# A minibinder for the Sphingomonas ASCH domain-containing protein

Target sequence: MTAHSDRPTFEPPERALMVREPYVSLILTHRKTWELRASATKLRGRIGLIRSGSGLIVGECEIVDVLGPLTLRQLRDTSFISAAERDEIAREDKPPYVARDGQSKTFAWVVDNPIIYDEPIPYRHPSGAIIFVDLTRPGVLCSEASPSAQERQPRLF

Starting binder, 92 residues: DKKKMLDDIIEYVMDMSEEELDLYGGNVLLSEVVFKVRKDEELRNYFGQRYIEIYKERMGKMSERKRELLIKNFKNAIEDFENYEEIMKEIQ

The two are predicted to dock like this:
């Protein structure tokens, strides 16, 4: 079944990835295309982008590929991460994510096709959500009140 | 409190759909949790024990596929734990 209209309507993405500043802005401006994570994902295609701690979905992009595990050399040589990330990796002299035995567990989620939302979308952060927020859960996108300082992503450090 | 944060995360995982569990509930979410607590033996042990406890409490109302995904995801996330074999005996 298809629903057609004379003009397209916006449908929010089904899920959104939490990314901290400055990295979310770097993704949205296409200055960073490798989002570094501790594992691969099967997820591909459209995802929203949440500026961590803001209560706002500020844009979207697509996951188009996943690379890894990445070696220290690959991480130091790439132009697809921020200079700050590359400097930190060089300073630490190891990948950001490593297994107990020291082997790299650092993966690049390759993101592309960023869209900055003119009007960021408020959402209610579900308790316990880390990394991804499922935007299809009841009440997550149906907020009529602004997000307050109510929900914060868990901090495990 | 970090233990409460782990409880909240585990509850979120137990509430995931089968699709979410297959796509990112294990290798993405649980692996990140295990990585973040890797240097804190108390939190690692708490996570392992608490996951089993909540799973057992809720498993009777889950589909067989969801139970399988939750076990598979957990197994993969904790495979490097020293007490892996003991933990897996408690879940099957």
């Amino acid at each position: 079944m298809t629903a057609h209209s004379d003009r397209p309507t916006f449908e929010p993405p089904e899920r959104a990835l939490m990314v901290r500043e400055p990295y979310v802005s770097l993704i949205l401006t296409h200055r960073k295309t490798w989002e570094l994570r501790a594992s691969a994902t099967k997820l591909r295609g459209r995802i929203g982008l949440i500026r961590s701690g803001s209560g706002l979905i500020v844009g979207e992009c697509e996951i188009v590929d996943v690379l890894g595990p990445l070696t220290l050399r690959q991480l130091r040589d790439t132009s697809f991460i921020s200079a700050a990330e590359r400097d930190e990796i060089a300073r630490e002299d190891k990948p950001p994510y490593v297994a107990r035995d020291g082997q790299s567990k650092t993966f690049a989620w390759v993101v592309d096709n960023p869209i900055i939302y003119d009007e960021p979308i408020p959402y209610r952060h579900p308790s316990g959500a880390i990394i991804f927020v499922d935007l299809t859960r009841p009440g997550v996108l149906c907020s009529e009140a602004s997000p307050s300082a109510q929900e914060r992503q868990p901090r495990l450090f | 409190d970090k233990k409460k944060m782990l409880d909240d995360i585990i509850e979120y995982v137990m509430d995931m759909s089968e699709e979410e569990l297959d796509l990112y509930g294990g290798n993405v979410l649980l692996s990140e949790v295990v990585f973040k607590v890797r240097k804190d033996e108390e939190l690692r042990n708490y996570f392992g024990q608490r996951y089993i406890e909540i799973y057992k409490e809720r498993m009777g109302k889950m589909s067989e596929r969801k139970r399988e995904l939750l076990i598979k995801n957990f197994k993969n996330a904790i495979e490097d734990f020293e007490n892996y074999e003991e933990i897996m005996k408690e879940i099957q």

The site on this ASCH domain-containing protein centres on the Pro126–Ile131 loop and the strand after it, Phe132–Asp134. Around them lie the target's Arg15, Trp109 and Arg137, its Ala38–Leu43 loop, and a patch formed by Tyr97, Arg100 and Lys105. The binder meets this surface mainly with its first three helices.

All structures and binding outcomes here are computed, and none is measured. Each round makes substitutions in the binder and is compared with the running best.

## The interface rim and the Phe132–Asp134 strand

Round 1 is N27D+V37L+R38G. Binder Asn27 hydrogen-bonds with the target's Ser39 and Ala40, while Val37 and Arg38 have no steady target contact. With the starting design as the baseline, the trio raises predicted affinity and becomes the running best. Asp27 only grazes target Ser39, and the other two positions stay out of contact. The contacts do not explain the gain.

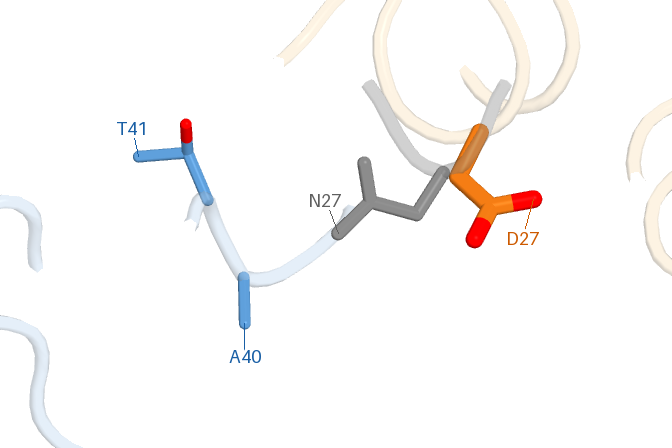
N27D beside target Ala40 and Thr41, with the old side chain gray, the new one orange and the target's residues blue. In every panel, a dashed line is a polar contact in that particular model; the description keeps to bonds found in a majority of the models.

Round 2 tries I9V+Y24H+D80Y. Binder Ile9 rests on target Gly128 and Ile130, Tyr24 on target Arg15 and Phe132, and Asp80 forms a salt bridge with target Arg100. Binding drops sharply, per model. The smaller Val9 and His24 keep only Gly128 and Phe132 respectively, and Tyr80 trades the salt bridge for broader packing. Binder Tyr12 also loses its hydrogen bonds to target Asp134 and Arg137. Thinner packing may contribute, but no substitution is isolated.

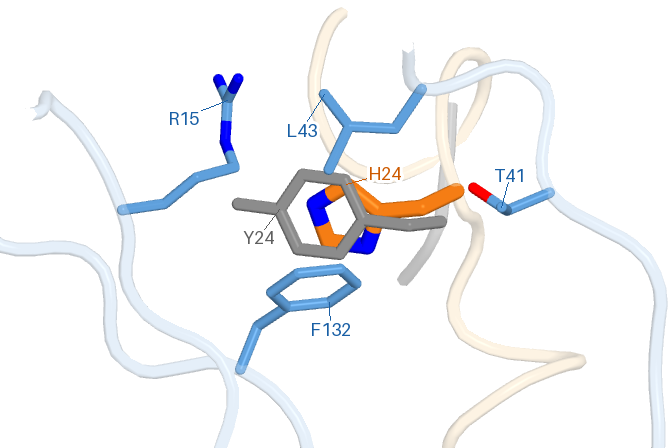
Y24H with target Arg15, Thr41, Leu43 and Phe132.

Round 3 makes E20K, where binder Glu20 in helix 2 lies against the like-charged target Asp134. After it, the binder is expected to show a large loss in affinity. Lys20 does form a salt bridge with Asp134, but binder Tyr12 loses its bonds to target Asp134 and Arg137 and bonds to the Phe132 backbone instead. The new charge pair may come at the cost of helix 1's seating.

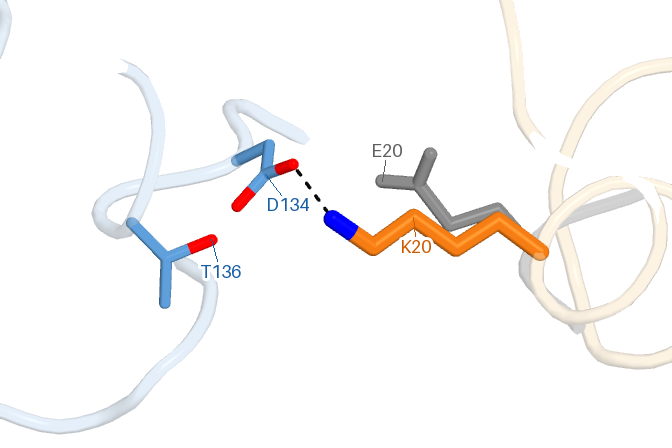
E20K with target Asp134 and Thr136.

## Helix 3 and the flanking charged and polar contacts

Round 4 is S31K+F35Y, both in helix 3. Binder Ser31 has no steady contact, and Phe35 lies against target Tyr97. The pair improves predicted binding and is carried forward. Tyr35 keeps Tyr97, reaches target Lys105 and hydrogen-bonds to the target's Pro96 backbone, while Lys31 makes no steady contact. The added hydroxyl is a plausible source of the gain, though the two substitutions are not separated.

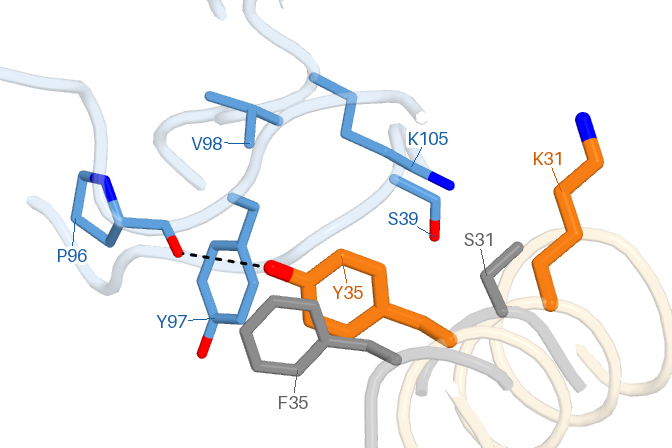
F35Y and S31K with target Ser39, Pro96, Tyr97, Val98 and Lys105.

Round 5 repeats E20K on the new running best, where binder Glu20 forms a salt bridge with target Arg15 while remaining near Asp134. With lysine here, predicted binding weakens greatly. The variant cannot be placed on the target with confidence, so its contacts are unknown. Both results suggest that a positive charge suits this spot poorly, perhaps because target Arg15 and Arg137 are nearby.

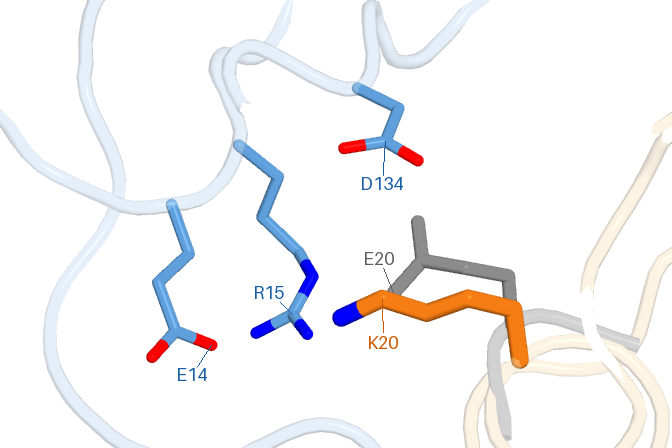
E20K, with the variant laid onto the earlier design's pose, near target Glu14, Arg15 and Asp134.

Round 6 makes D8I, replacing a helix 1 aspartate that hydrogen-bonds to target Ser127. Under this substitution, modelled binding is far worse. Ile8 touches Ser127 but cannot bond to it through its side chain. Binder Ile9 leaves target Gly128, and Tyr12 again loses its bonds to the target. Despite new polar contacts around helix 2, the result suggests that Asp8 helps position helix 1.

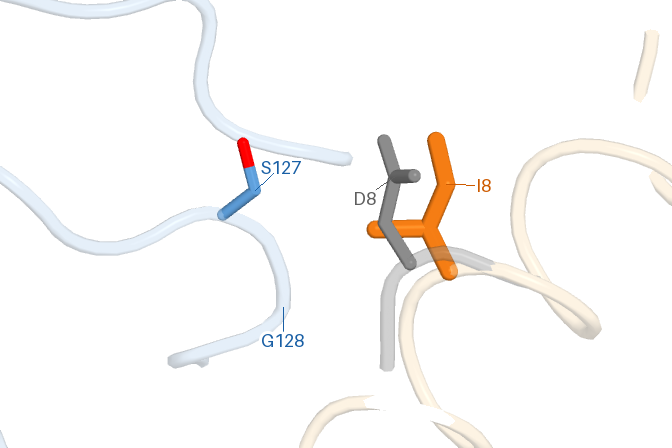
D8I with target Ser127 and Gly128.

Round 7 combines E19D+E32H+K39I. Binder Glu19 brushes target Arg15, Glu32 lies on target Ile131, and Lys39 has no steady contact. Against the running best, the combination lowers predicted affinity substantially. His32 adds contact with target Ile130, while Asp19 and Ile39 hold nothing steadily. Elsewhere, binder Glu20, Val28 and Tyr35 lose target Arg15, Thr41 and Tyr97 respectively, suggesting a wider shift that cannot be assigned to one substitution.

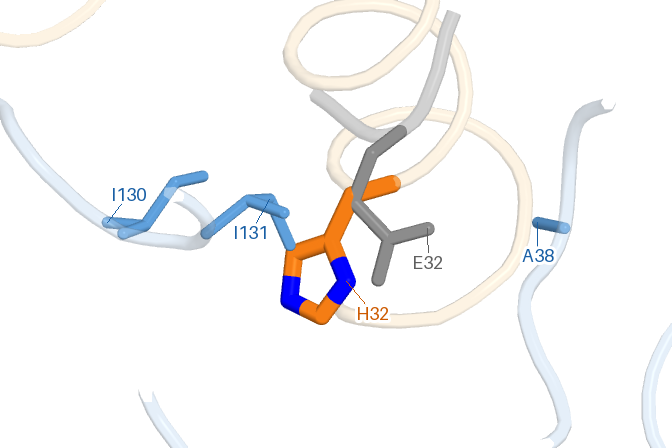
E32H with target Ala38, Ile130 and Ile131.

Round 8 tries Y35M+E41D. Binder Tyr35 contacts target Pro96, Tyr97 and Lys105, and binder Glu41 forms a salt bridge with target Arg100. Binding falls steeply in the model. Met35 touches target Ala38 and Tyr97 but gives up the Pro96 hydrogen bond and the Lys105 contact, and the shorter Asp41 loses the salt bridge. Either loss could matter.

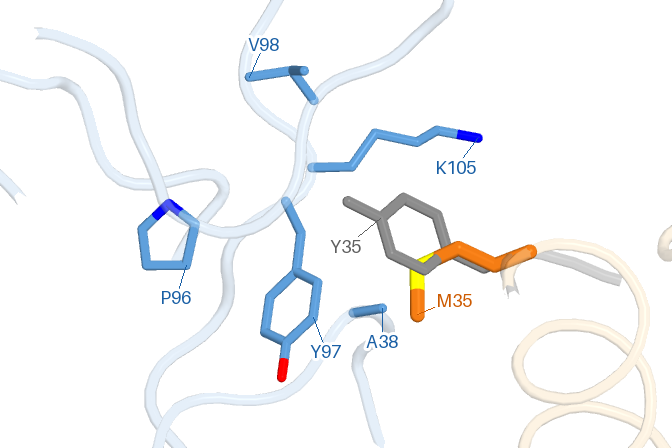
Y35M with target Ala38, Pro96, Tyr97, Val98 and Lys105.

## The Gly128–Ile131 backbone and Trp109

Round 9 makes L29Q, where binder Leu29 in helix 3 rests on target Ile130. After this change, the binder shows a predicted gain in affinity, and it becomes the running best. Gln29 keeps the Ile130 packing and adds hydrogen bonds to the backbone of target Gly128 and Ile130. Its amide probably satisfies polar groups in the loop that leucine can only cover, outweighing lost contacts such as binder Glu20's salt bridge with target Arg15.

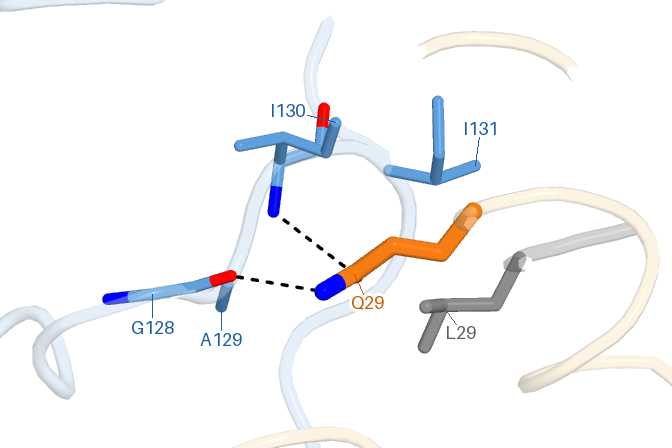
L29Q with target Gly128, Ala129, Ile130 and Ile131.

Round 10 is E32P, at a binder glutamate that now lies across target Ile130 and Ile131. The substitution weakens predicted binding. Pro32 hardly reaches Ile131, and binder Gln29 loses its hydrogen bonds to the loop. Proline lacks the backbone NH that a helix needs, so it may distort helix 3 just where Gln29 must be held in place.

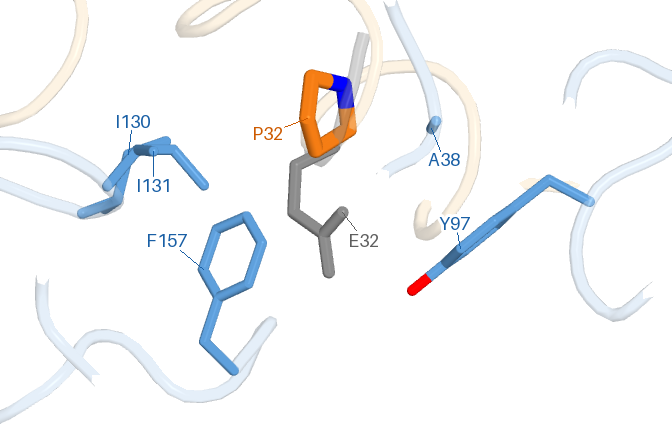
E32P with target Ala38, Tyr97, Ile130, Ile131 and Phe157.

Round 11 combines V28R+Q29D+E82A. Binder Val28 sits against target Trp109 and Ile131, Gln29 bonds to the loop backbone, and Glu82 skims target Arg100. With these substitutions, computed binding weakens markedly. Arg28 extends to target Phe132, Asp29 touches the loop without bonding to it, and Ala82 has no steady contact. Binder Asp8 also loses its bond to target Ser127. A bulky charge in a hydrophobic spot and the shorter side chain at 29 are both plausible causes.

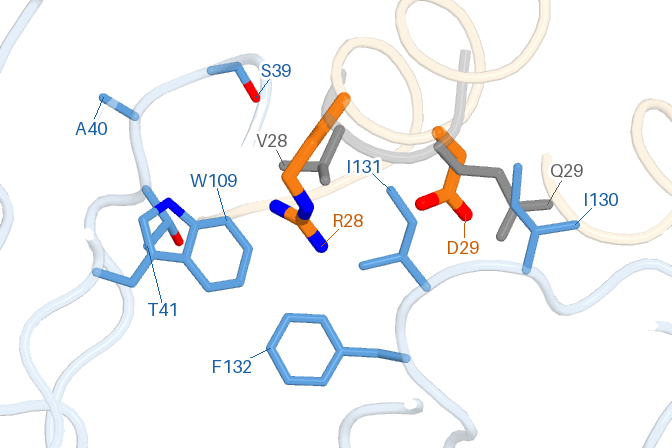
V28R and Q29D with target Thr41, Trp109, Ile130, Ile131 and Phe132.

Round 12 makes V28F alone, at the same binder valine against target Trp109 and Ile131. Under it, predicted binding is much worse. Phe28 keeps both partners and adds target Phe132, so lost contacts do not explain the result. Since arginine also appears in a poor variant, the likeliest reading is that this space is too tight for a large side chain.

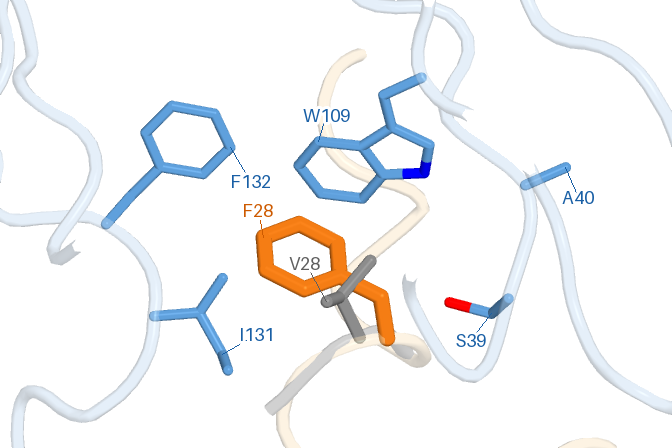
V28F with target Ser39, Ala40, Trp109, Ile131 and Phe132.

## The Pro126–Arg137 stretch and the Lys42 edge

Round 13 is Y12F+Y24F. Binder Tyr12 lies on target Pro126, Gly128, Ala129 and Arg137, hydrogen-bonding to the Asp134 backbone and, through its own backbone, to Arg137. Binder Tyr24 hydrogen-bonds to target Arg15. Relative to the running best, the pair lowers predicted affinity. Phe12 retains only Gly128 and Ala129, while Phe24 keeps its packing on target Arg15, Leu43 and Phe132 but loses the bond. Either missing hydroxyl could be responsible.

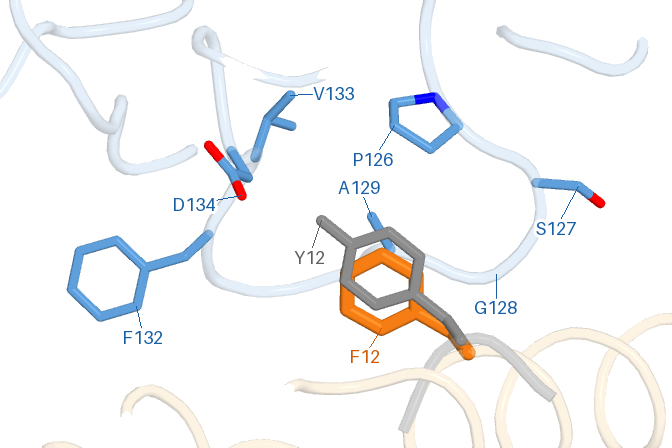
Y12F with target Pro126, Gly128, Ala129, Phe132 and Asp134.

Round 14 tries I9A+Q29E+E32A. Binder Ile9, Gln29 and Glu32 all touch target Ile130, with Ile9 and Gln29 also engaging Gly128 and Glu32 reaching Ile131. Binding drops, per model. Ala9 scarcely meets Gly128, Ala32 keeps only Ile131, and Glu29 bonds to the backbone of target Ile130, Ile131 and Phe132. Those bonds may fail to repay the packing lost with the alanines, so glutamate's own effect remains open.

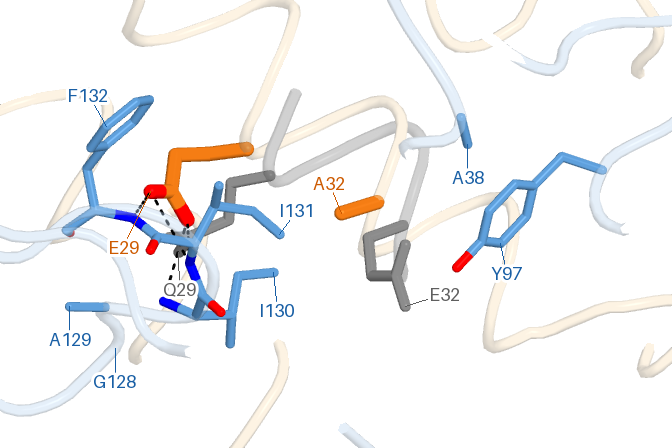
Q29E and E32A with target Gly128, Ile130, Ile131 and Phe132.

Round 15 combines Y12Q+D22E+K31H. Binder Tyr12 spans the target from Pro126 to Arg137, Asp22 forms a salt bridge with target Lys42, and Lys31 now rests on target Ser39. After these changes, the binder is expected to lose much affinity. Gln12 keeps only target Gly128 and Ala129, Glu22 makes just glancing contact with Lys42, and His31 stays on Ser39. Losing both the tyrosine's contacts and the salt bridge probably accounts for the fall.

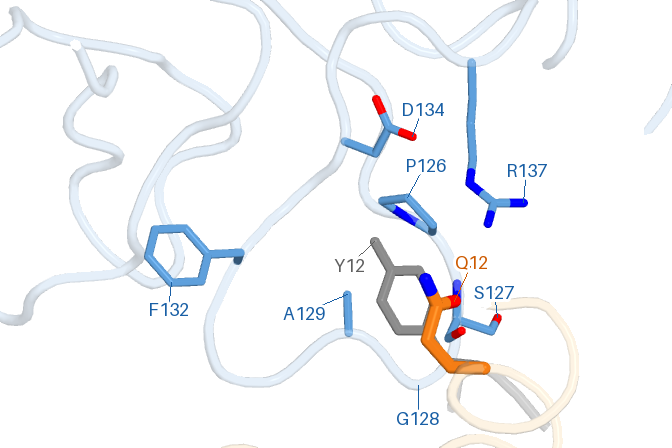
Y12Q with target Pro126, Gly128, Ala129, Asp134 and Arg137.

Round 16 is L23I+K36E. Binder Leu23 lies against target Lys42 and bonds through its backbone to Thr41 and Lys42, while binder Lys36 sits near the like-charged target Arg20. The pair has essentially no effect on predicted binding and is not carried forward. Ile23 keeps the Lys42 contacts, loses the Thr41 bond and touches target Leu43. Glu36 rests on target Leu156 and Phe157. Both changes may be tolerated, or their effects may cancel.

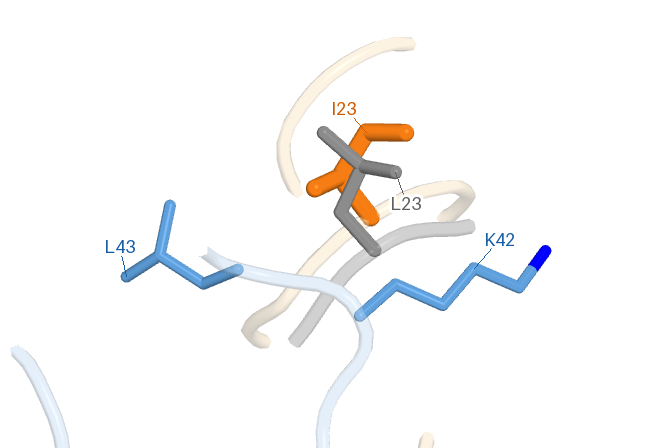
L23I with target Lys42 and Leu43.

Round 17 makes Y12F alone, removing the hydroxyl from the binder tyrosine that bonds to target Asp134 and Arg137. With it, modelled binding weakens. Phe12 again keeps only target Gly128 and Ala129. This substitution is therefore enough to produce a loss like that of round 13, and the hydroxyl probably holds the ring in position against Pro126 and Arg137.

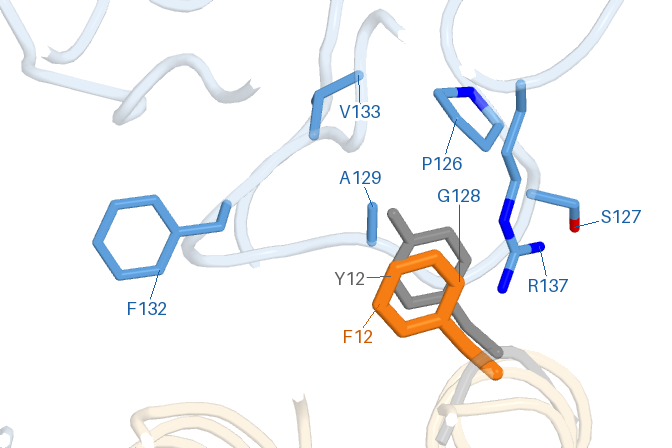
Y12F with target Pro126, Gly128, Ala129, Phe132 and Arg137.

## The whole interface

The best design overall comes from round 9 and carries N27D+L29Q+S31K+F35Y+V37L+R38G. Its predicted binding is far better than the starting design's, and its interface is modelled with confidence.

Final sequence: DKKKMLDDIIEYVMDMSEEELDLYGGDVQLKEVVYKLGKDEELRNYFGQRYIEIYKERMGKMSERKRELLIKNFKNAIEDFENYEEIMKEIQ

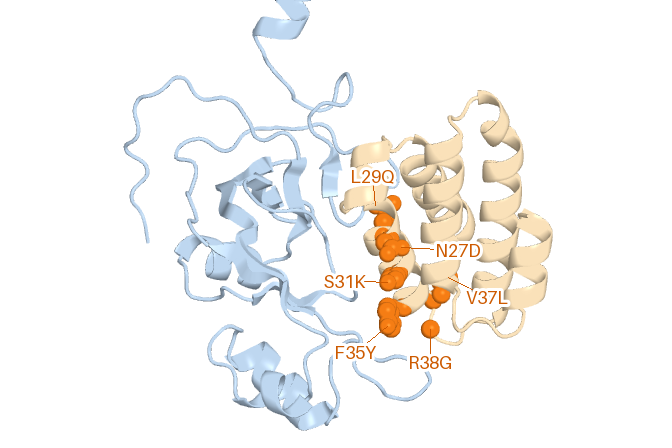
The final complex, with the target pale blue, the binder pale orange and the side chains that differ from the start as orange spheres.

The predictions favor a binder that pairs close packing with hydrogen bonds along the target's Pro126–Asp134 stretch. Single substitutions give the clearest support for binder Asp8 bonding to target Ser127, Tyr12 reaching the target's Asp134 backbone, Gln29 bonding to the target's Gly128 and Ile130 backbone, and a small hydrophobic Val28 against target Trp109 and Ile131. Binder position 20 does better as glutamate than as lysine, despite its acidic neighbour on the target.

Evidence from combined substitutions is less direct. It favors binder Ile9 and Glu32 covering target Ile130, Tyr24 on target Arg15 and Phe132, Asp22 paired with target Lys42, and Tyr35 against target Tyr97. Binder positions 23 and 36 appear more forgiving.

The predictions argue against isoleucine at binder position 8, losing the hydroxyl at 12, lysine at 20, bulk at 28 and proline at 32. A new salt bridge or extra packing is not enough by itself, and a promising variant keeps Tyr12 and Gln29 bonded to the target's backbone.